# Designing a minibinder against an ASCH domain protein

The target is the ASC-1 homology (ASCH) domain-containing protein from Candidatus Kentron sp. TUN.

Target sequence: MRSTRIKDQFLKKIESGRKDLEIRVAYPSMRNIRVGELIEFHSRARSTVVKIADIRRYSTFEAMLKKEDACRIVPEYSDDTLLGLLRNIYPKDKEKLGVIALQINIKNLWFIRLKRTWSDEEP

Starting binder sequence: DSAALIDRIFRLMEIFQRKLRRYRRLKRRRARAGGSASPALDARIARLRKILDREMKYLSRLMDQQ

The two are predicted to dock like this:
């Protein structure tokens, strides 16, 4: 199972369901991600396993933001603020590798755990 | 839309977890009471179990829709 780092503030939003799109540059380690794959996201404080529900590819962050809803990526940010954040995280020469939008489904794993917990509960 | 359904599912899972914690508190109280447990406590535990069963079935249907 592949594991990748994410800032804790964004991992919290994934866990709460407020963020279900993660944006990455297409480094070699990210190119062969598949729909249905389980990926661990980790920060200093926590880790969570998610299922990849969909993968969309774009040539640039700008092209991605024309098609994707920025609120699903960082709920409090406008398109311009998010573009600035992404270009601060990734150098422009790395953007040329391509942009990957990972649609995340944490609900399945949290739900499966919750259903199992209830099923195991003594009457 | 899809984002609204996602938010609803997570809210319902959080509500379920709060009710599950309450159910477990009542079960611990029942266990401590032993033979002295009141019928009112037993009725409350049974009602909450039925509610949790219904909510799990509803959550399962919502998960199938996405």
């Amino acid at each position: 199972m592949r594991s990748t780092r994410i800032k804790d503030q964004f991992l919290k939003k994934i866990e709460s369901g407020r963020k279900d799109l993660e944006i990455r540059v297409a480094y070699p380690s990210m190119r062969n991600i598949r729909v249905g794959e389980l990926i661990e996201f980790h920060s200093r404080a926590r880790s969570t396993v998610v299922k990849i529900a969909d993968i969309r590819r774009y040539s640039t962050f700008e092209a991605m933001l024309k098609k994707e809803d920025a609120c699903r990526i960082v709920p409090e940010y406008s398109d311009d603020t998010l573009l600035g954040l992404l270009r601060n995280i990734y150098p422009k020469d790395k953007e040329k590798l391509g942009v990957i939008a990972l649609q995340i489904n944490i609900k399945n794993l949290w739900f499966i755990r919750l259903k199992r917990t209830w099923s195991d509960e003594e009457p | 839309d899809s984002a609204a359904l996602i938010d609803r599912i997570f809210r319902l899972m959080e509500i379920f977890q709060r009710k599950l914690r309450r159910y477990r508190r009542l079960k611990r109280r029942r266990a401590r009471a032993g033979g002295s447990a009141s019928p009112a406590l037993d009725a409350r535990i049974a009602r909450l179990r039925k509610i949790l069963d219904r909510e799990m079935k509803y959550l399962s249907r919502l998960m199938d829709q996405q």

All structures and binding effects here are model predictions, so experiments could show something different.

1. What happens if the binder's methionine 13 goes to isoleucine and arginine 24 to lysine? The variant is predicted to bind more weakly than the starting design, our first incumbent, and has no reliable pose. Met13 lies against the target's Lys107, Trp110, Phe111 and Leu114, while Arg24 forms a salt bridge with its Glu121. Lysine keeps the charge, so isoleucine's branching near the backbone is a plausible culprit, though the swaps are not tested separately.

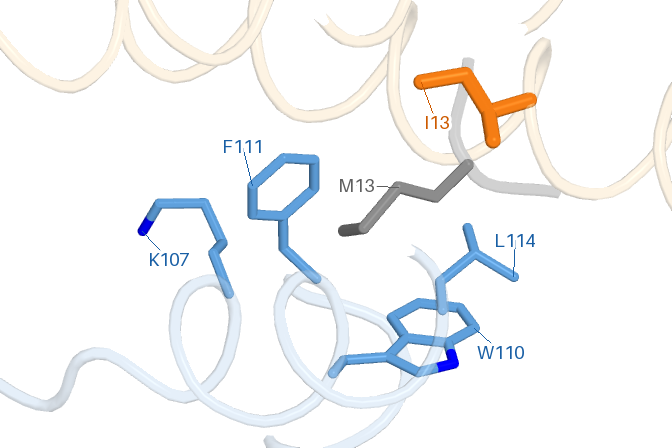
Methionine 13 to isoleucine, overlaid on the earlier pose, with the old side chain gray, the new one orange and target Lys107, Trp110, Phe111 and Leu114 blue. Throughout, dashed lines are the polar contacts of just the one model drawn; only those that persist from model to model count as bonds in the text.

2. How about aspartate 7 to alanine, phenylalanine 10 to glutamine and methionine 56 to arginine? These swaps are expected to reduce affinity, and the binder cannot be placed with confidence. Asp7 has no steady partner, but Phe10 touches the target's Ile106, Lys107 and Trp110, and Met56 its Phe111, Leu114, Lys115 and Trp118. Polar side chains probably suit these greasy patches poorly.

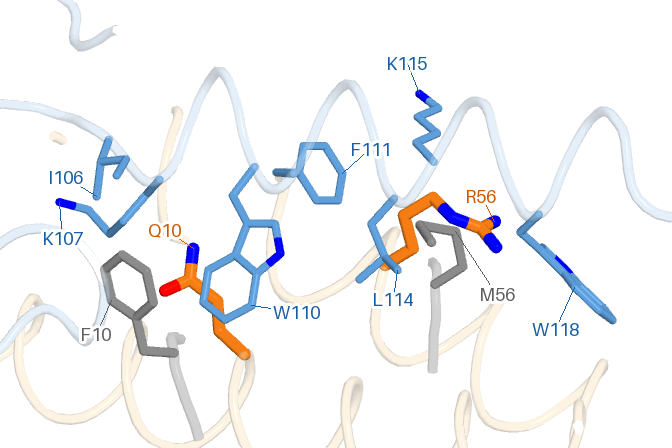
Phenylalanine 10 to glutamine and methionine 56 to arginine, overlaid on the earlier pose near target Trp110, Phe111 and Trp118.

3. What do isoleucine 6 to glutamate and arginine 49 to methionine do? Predicted affinity is about the same, and the incumbent stays. Glu6 still meets the target's Lys107, and Met49 rests on its Trp118 and Pro123 as arginine did, suggesting that this contact needs no charge. Elsewhere, binder Leu20 gains target Thr117, while binder Lys27 loses its hydrogen bonds to the target's tail.

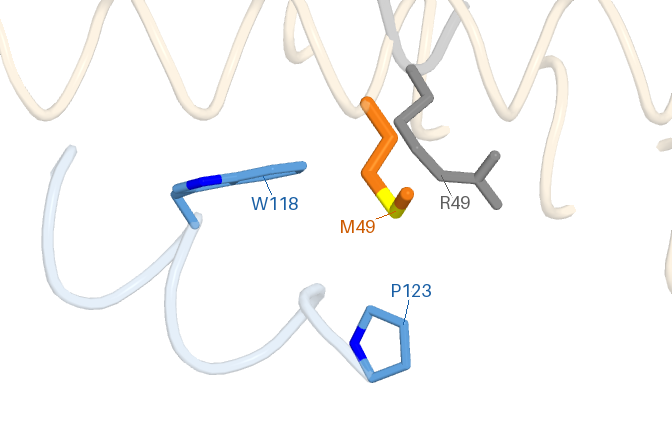
Arginine 49 to methionine beside target Trp118 and Pro123.

4. What follows from aspartate 7 to asparagine and phenylalanine 16 to tyrosine? Weaker binding is predicted, with no trustworthy pose. The incumbent's Phe16 sits against the target's Leu114 and Trp118, where an added hydroxyl might lack room or a partner. Asp7 makes no lasting contact, but its swap cannot be cleared of blame.

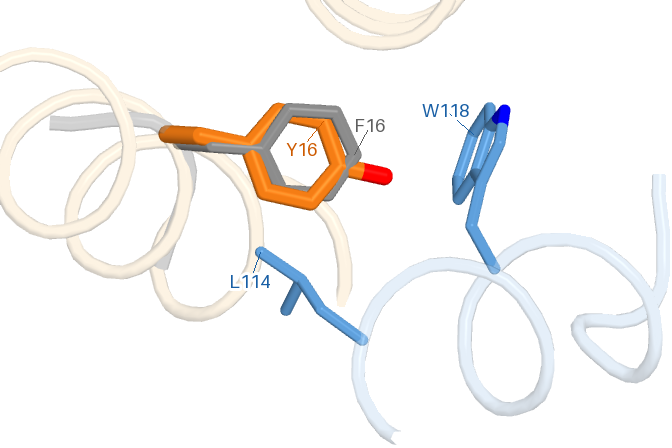
Phenylalanine 16 to tyrosine, overlaid on the earlier pose by target Leu114 and Trp118.

5. What if methionine 13 to isoleucine comes with leucine 59 to glutamate? This pair is predicted to bind more weakly, and its position is uncertain. Met13 and Leu59 both touch the target's Phe111, one from each binder helix. A carboxylate is probably a poor neighbor for that ring, and Ile13 is again under suspicion.

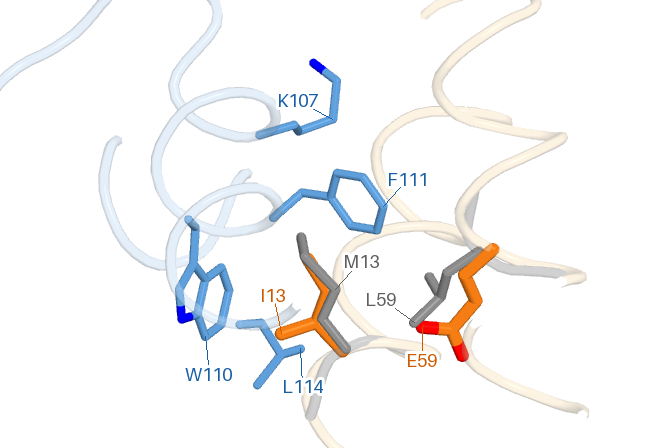
Methionine 13 to isoleucine and leucine 59 to glutamate, overlaid on the earlier pose near target Lys107, Trp110, Phe111 and Leu114.

6. How do tyrosine 23 to aspartate and arginine 49 to tyrosine fare? They are expected to reduce affinity, and no clear pose emerges. Both original residues lean on the target's Trp118, and Tyr23 also reaches its Glu121 and the backbone of Glu122. Aspartate would bring negative charge to an acidic stretch, while a stiff ring at 49 may fit less well than a flexible chain.

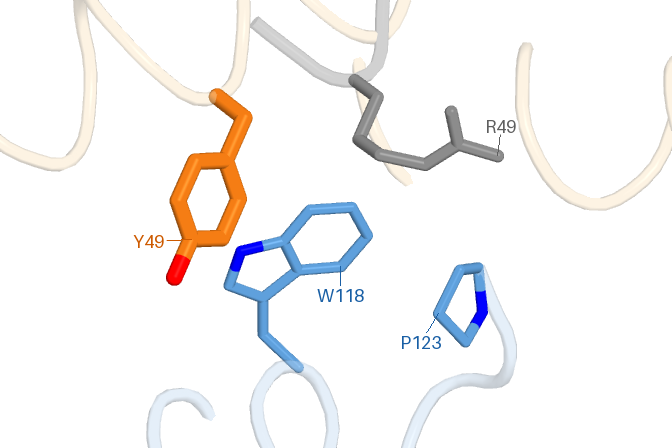
Arginine 49 to tyrosine, overlaid on the earlier pose beside target Trp118 and Pro123.

7. What comes of methionine 13 to leucine with tyrosine 23 to histidine? The variant is predicted to bind much more tightly and becomes the incumbent. Leu13 keeps methionine's partners, whereas His23 holds the target's Trp118 but lets go of Glu121 and Glu122. The first helix also finds the target's strands, with binder Ile6 reaching Val49 and binder Asp7 and Phe10 reaching Leu38. Leucine favors helices and branches farther out than isoleucine, which may help seat the binder, though neither swap is isolated.

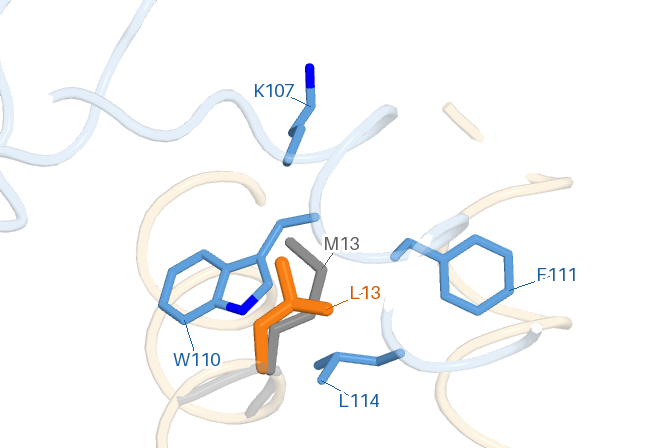
Methionine 13 to leucine among target Lys107, Trp110, Phe111 and Leu114, with the old binder laid onto the new pose.

8. With Leu13 and His23 carried forward, what about isoleucine 9 to leucine and glutamine 17 to methionine? Predicted binding is much weaker. Leu9 still touches the target's Lys107, but Met17 keeps only Leu114, losing glutamine's hydrogen bond and packing with Trp110. Binder Phe10 also slips off target Val49. Position 17 may need a polar tip for the tryptophan's ring NH.

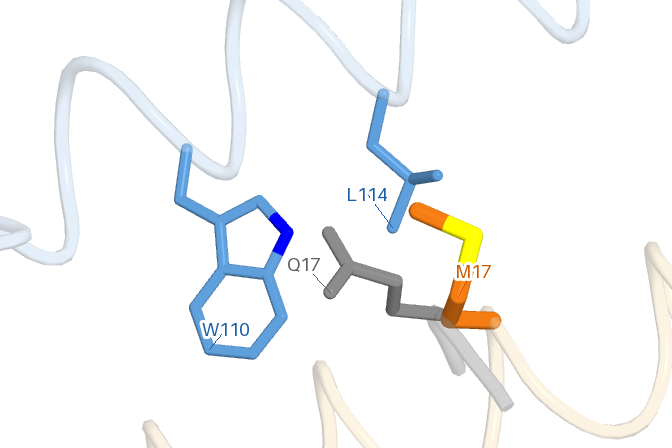
Glutamine 17 to methionine near target Trp110 and Leu114.

9. What is the effect of aspartate 53 to glutamate and serine 60 to leucine? They are expected to reduce affinity sharply, leaving no dependable pose. The incumbent's Asp53 hydrogen-bonds to the target's Trp118, and its small Ser60 sits against Phe111. A longer acid could misplace that bond, and leucine could crowd the ring.

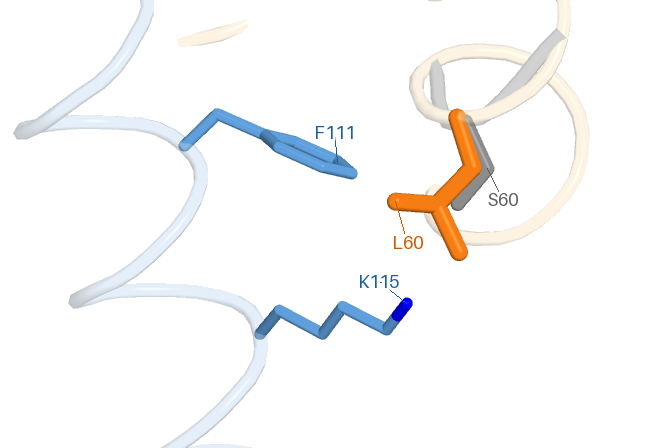
Serine 60 to leucine, overlaid on the earlier pose by target Phe111 and Lys115.

10. What about glutamine 17 to tryptophan and methionine 56 to isoleucine? This design is predicted to bind more weakly. Trp17 touches the target's Trp110 and Leu114, but the hydrogen bond is gone. The shorter Ile56 keeps target Phe111 and Lys115 and no longer reaches Leu114. Either loss could account for the decline.

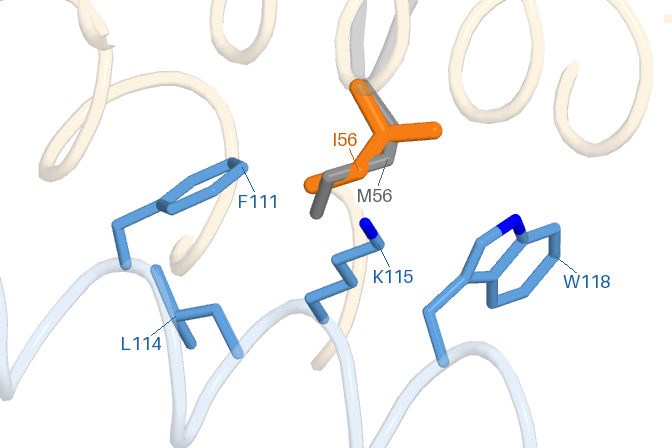
Methionine 56 to isoleucine near target Phe111, Leu114, Lys115 and Trp118.

11. How does the binder respond to phenylalanine 16 to lysine, glutamine 17 to asparagine and leucine 20 to isoleucine? It is predicted to bind far more weakly, and the model cannot settle on a placement. The original residues line the target helix from Trp110 to Trp118. Lysine would put charge by the target's Leu114, asparagine may fall short of the bond to Trp110, and isoleucine reshapes the surface facing Thr117 and Trp118.

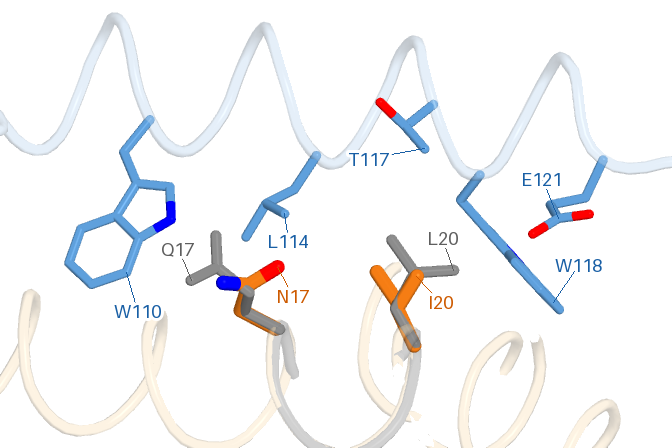
Leucine 20 to isoleucine and glutamine 17 to asparagine, overlaid on the earlier pose along target Trp110, Leu114, Thr117 and Trp118.

12. Where do glutamate 14 to glutamine, arginine 49 to glutamate and methionine 63 to glutamine lead? A large drop in affinity is expected, and the pose is unreliable. Gln14 cannot keep the salt bridge to the target's Lys51, and Glu49 would sit near its acidic Glu122. Gln63 makes the contact with target Lys107, Asn108 and Phe111 more polar. Any of these could contribute.

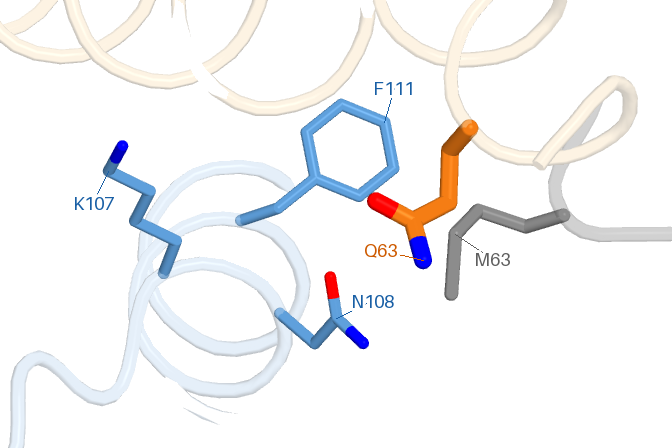
Methionine 63 to glutamine beside target Lys107, Asn108 and Phe111.

13. What happens with phenylalanine 10 to leucine and leucine 20 to alanine? The binder is predicted to bind much more weakly, in a shifted pose. Phe10 nestles among the target's Leu38, Val49, Val50, Lys51, Ile106, Lys107 and Trp110, while Leu10 finds only Ser16 and Trp110. Ala20 loses target Trp118 and merely grazes Thr117. Shrinking both side chains probably leaves too little to hold the helix in place.

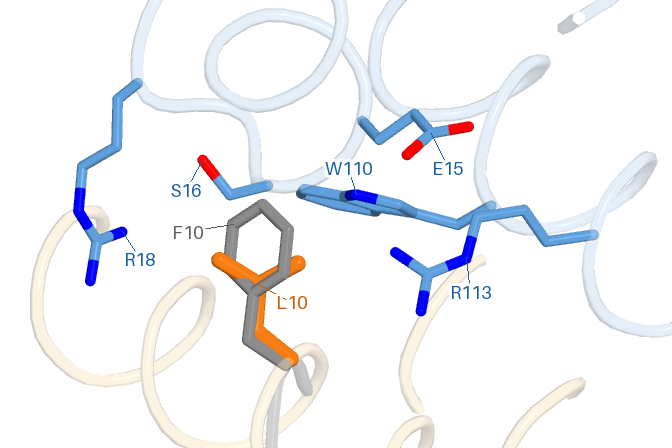
Phenylalanine 10 to leucine near target Ser16, Arg18 and Trp110, with the old binder laid onto the new pose.

14. What do glutamate 14 to aspartate, phenylalanine 16 to leucine and glutamine 17 to glutamate bring? Together they are expected to enhance affinity, giving a new incumbent. Asp14 keeps the salt bridge to the target's Lys51, Leu16 only brushes its Leu114, and Glu17 lies against Trp110 and Leu114. Binder Met56 regains target Trp118. Extra negative charge may suit this basic region, but several contacts are lost, and those that remain do not clearly explain the gain.

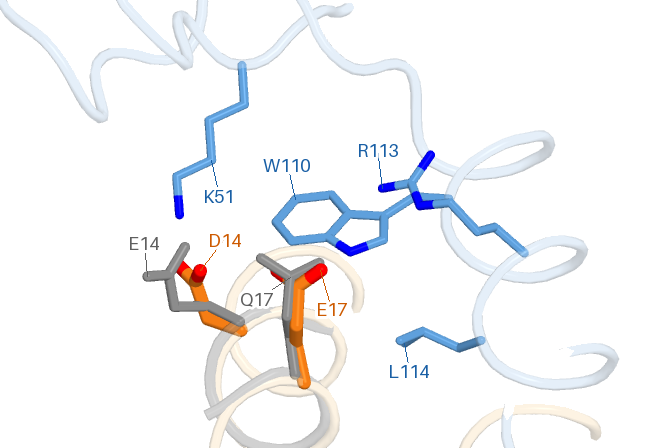
Glutamine 17 to glutamate and glutamate 14 to aspartate near target Lys51, Trp110, Arg113 and Leu114.

15. Building on those swaps, what about aspartate 7 to alanine and histidine 23 to tyrosine? Tighter binding is predicted, and this variant takes over as incumbent. The restored Tyr23 spans the target's Trp118 and Glu121, where histidine reached only Trp118, and binder Phe10 recovers target Ile106. Ala7, like aspartate, hardly meets target Leu38, but may stabilize the binder's helix. The result hints that Leu13 drove the gain in trial 7.

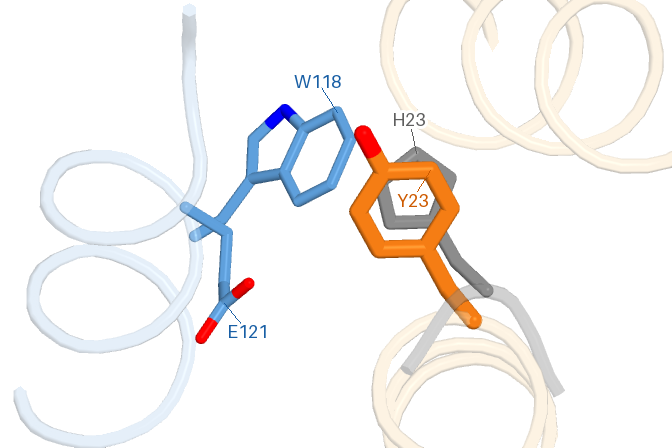
Histidine 23 to tyrosine beside target Trp118 and Glu121.

16. How do tyrosine 23 to tryptophan, leucine 52 to alanine and leucine 59 to threonine compare? The trio is predicted to bind more weakly. Trp23 keeps the target's Trp118 and Glu121, Ala52 keeps Trp118, and Thr59 keeps Phe111. With the partners unchanged, the cause is unclear. The smaller side chains may cover the rings less fully, and binder Asp53 does lose its packing against Trp118.

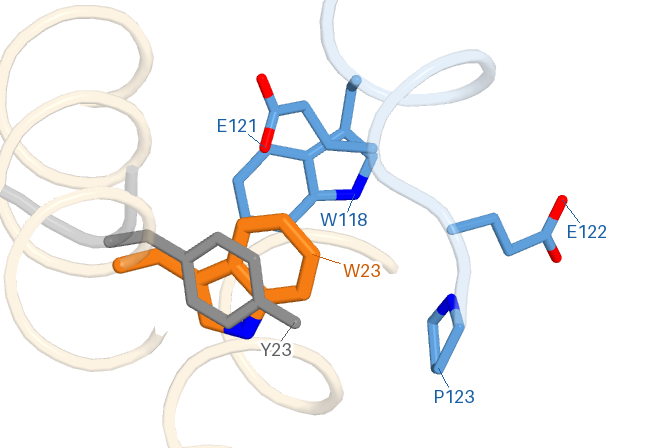
Tyrosine 23 to tryptophan near target Trp118, Glu121, Glu122 and Pro123.

17. What if phenylalanine 10 to leucine is paired with glutamate 17 to asparagine? These swaps are expected to reduce affinity greatly. Leu10 stays in the pocket this time but loses the target's Lys51 and Ile106. In the incumbent's model Glu17 hydrogen-bonds to target Trp110, whereas Asn17 only touches it. Both replacements seem too short, though their effects cannot be separated.

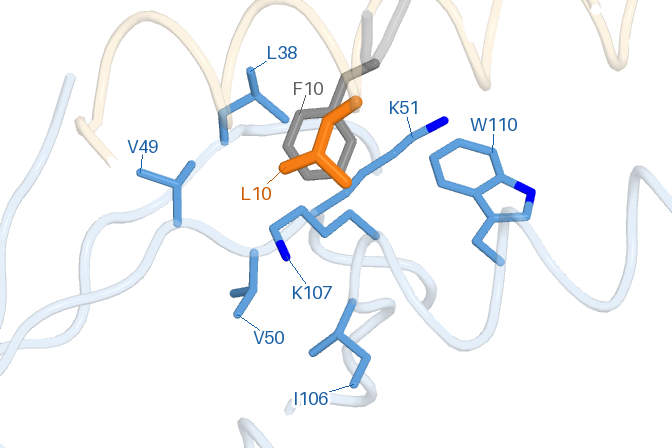
Phenylalanine 10 to leucine among target Leu38, Val49, Val50, Lys51, Ile106, Lys107 and Trp110.

18. What results from isoleucine 9 to tryptophan, leucine 16 to asparagine and arginine 24 to glutamine? Much weaker binding is predicted, without a credible pose. Tryptophan adds bulk beside the target's Lys107, and asparagine puts a polar group against its Leu114. Glutamine gives up the salt bridge to target Glu121. Each is a plausible cost.

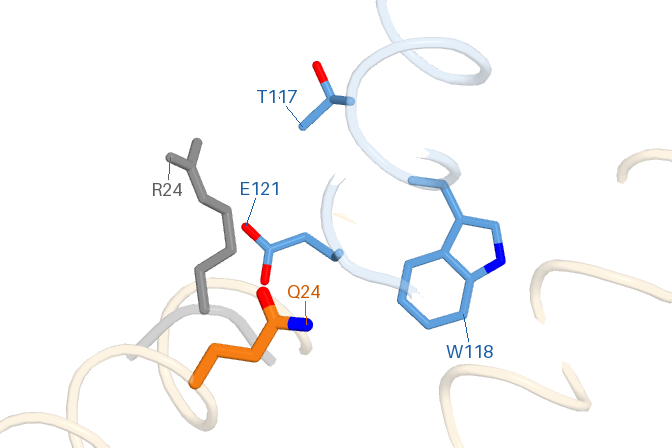
Arginine 24 to glutamine, overlaid on the earlier pose near target Thr117, Trp118 and Glu121.

19. What about alanine 3 to isoleucine, glutamate 17 to glutamine and tyrosine 23 to isoleucine? Predicted affinity is essentially unchanged, so the incumbent stays. Ile3 picks up the target's Met1, Gln17 keeps the hydrogen bond to Trp110, and Ile23 holds Trp118 but not Glu121. Binder Lys27 gains a salt bridge to target Glu121 as binder Asp14 loses its own to Lys51, so gains and losses may cancel.

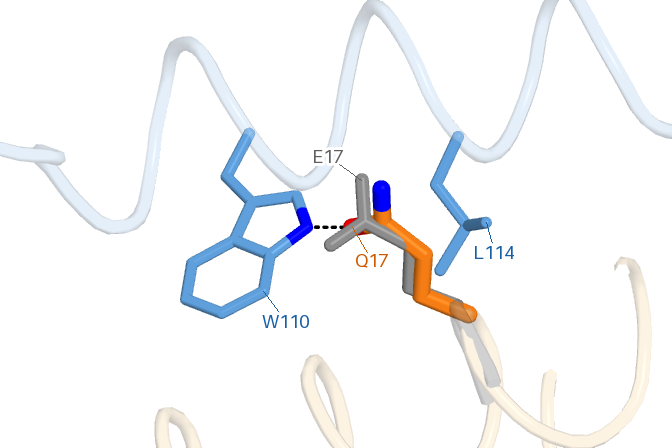
Glutamate 17 to glutamine beside target Trp110 and Leu114.

The best design overall comes from trial 15 and is predicted to bind much more tightly than the start, with a confidently modelled interface. It carries Ala7, Leu13, Asp14, Leu16 and Glu17, with position 23 back at tyrosine.

Final binder sequence: DSAALIARIFRLLDILERKLRRYRRLKRRRARAGGSASPALDARIARLRKILDREMKYLSRLMDQQ

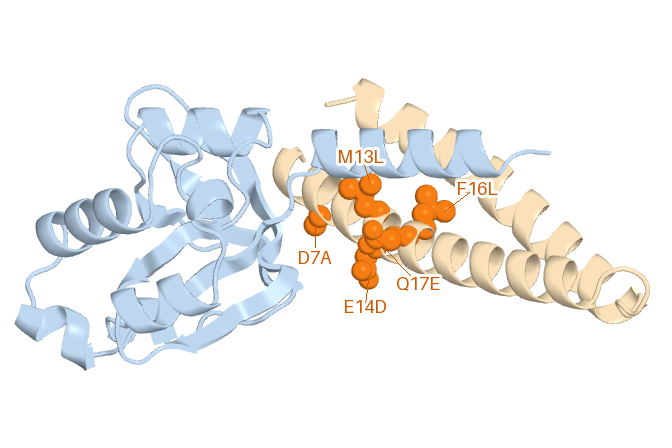
The final complex, with the target pale blue, the binder pale orange and side chains that differ from the start as orange spheres.

So what does this target want? Every trial combines swaps, so single-position lessons are inferences. The predictions favor a binder that covers the target's Trp110, Phe111, Leu114 and Trp118 with nonpolar side chains. On the first helix, that means phenylalanine at 10, filling the pocket between Trp110 and the strands, with leucine at 13, 16 and 20 and tyrosine at 23. On the second, it means leucine at 52 and 59 and methionine at 56 and 63.

Around that core, the predictions favor an acid at binder position 14 for target Lys51, glutamate or glutamine at 17 for Trp110, arginine at 24 for Glu121 and aspartate at 53 for Trp118. Position 49 appears to accept a long, flexible chain, charged or not. They argue against shrinking 10 or 20, isoleucine at 13, polar groups at 16, 56 or 59, added bulk at 60, and acids at 23 or 49 facing the target's glutamate-rich tail.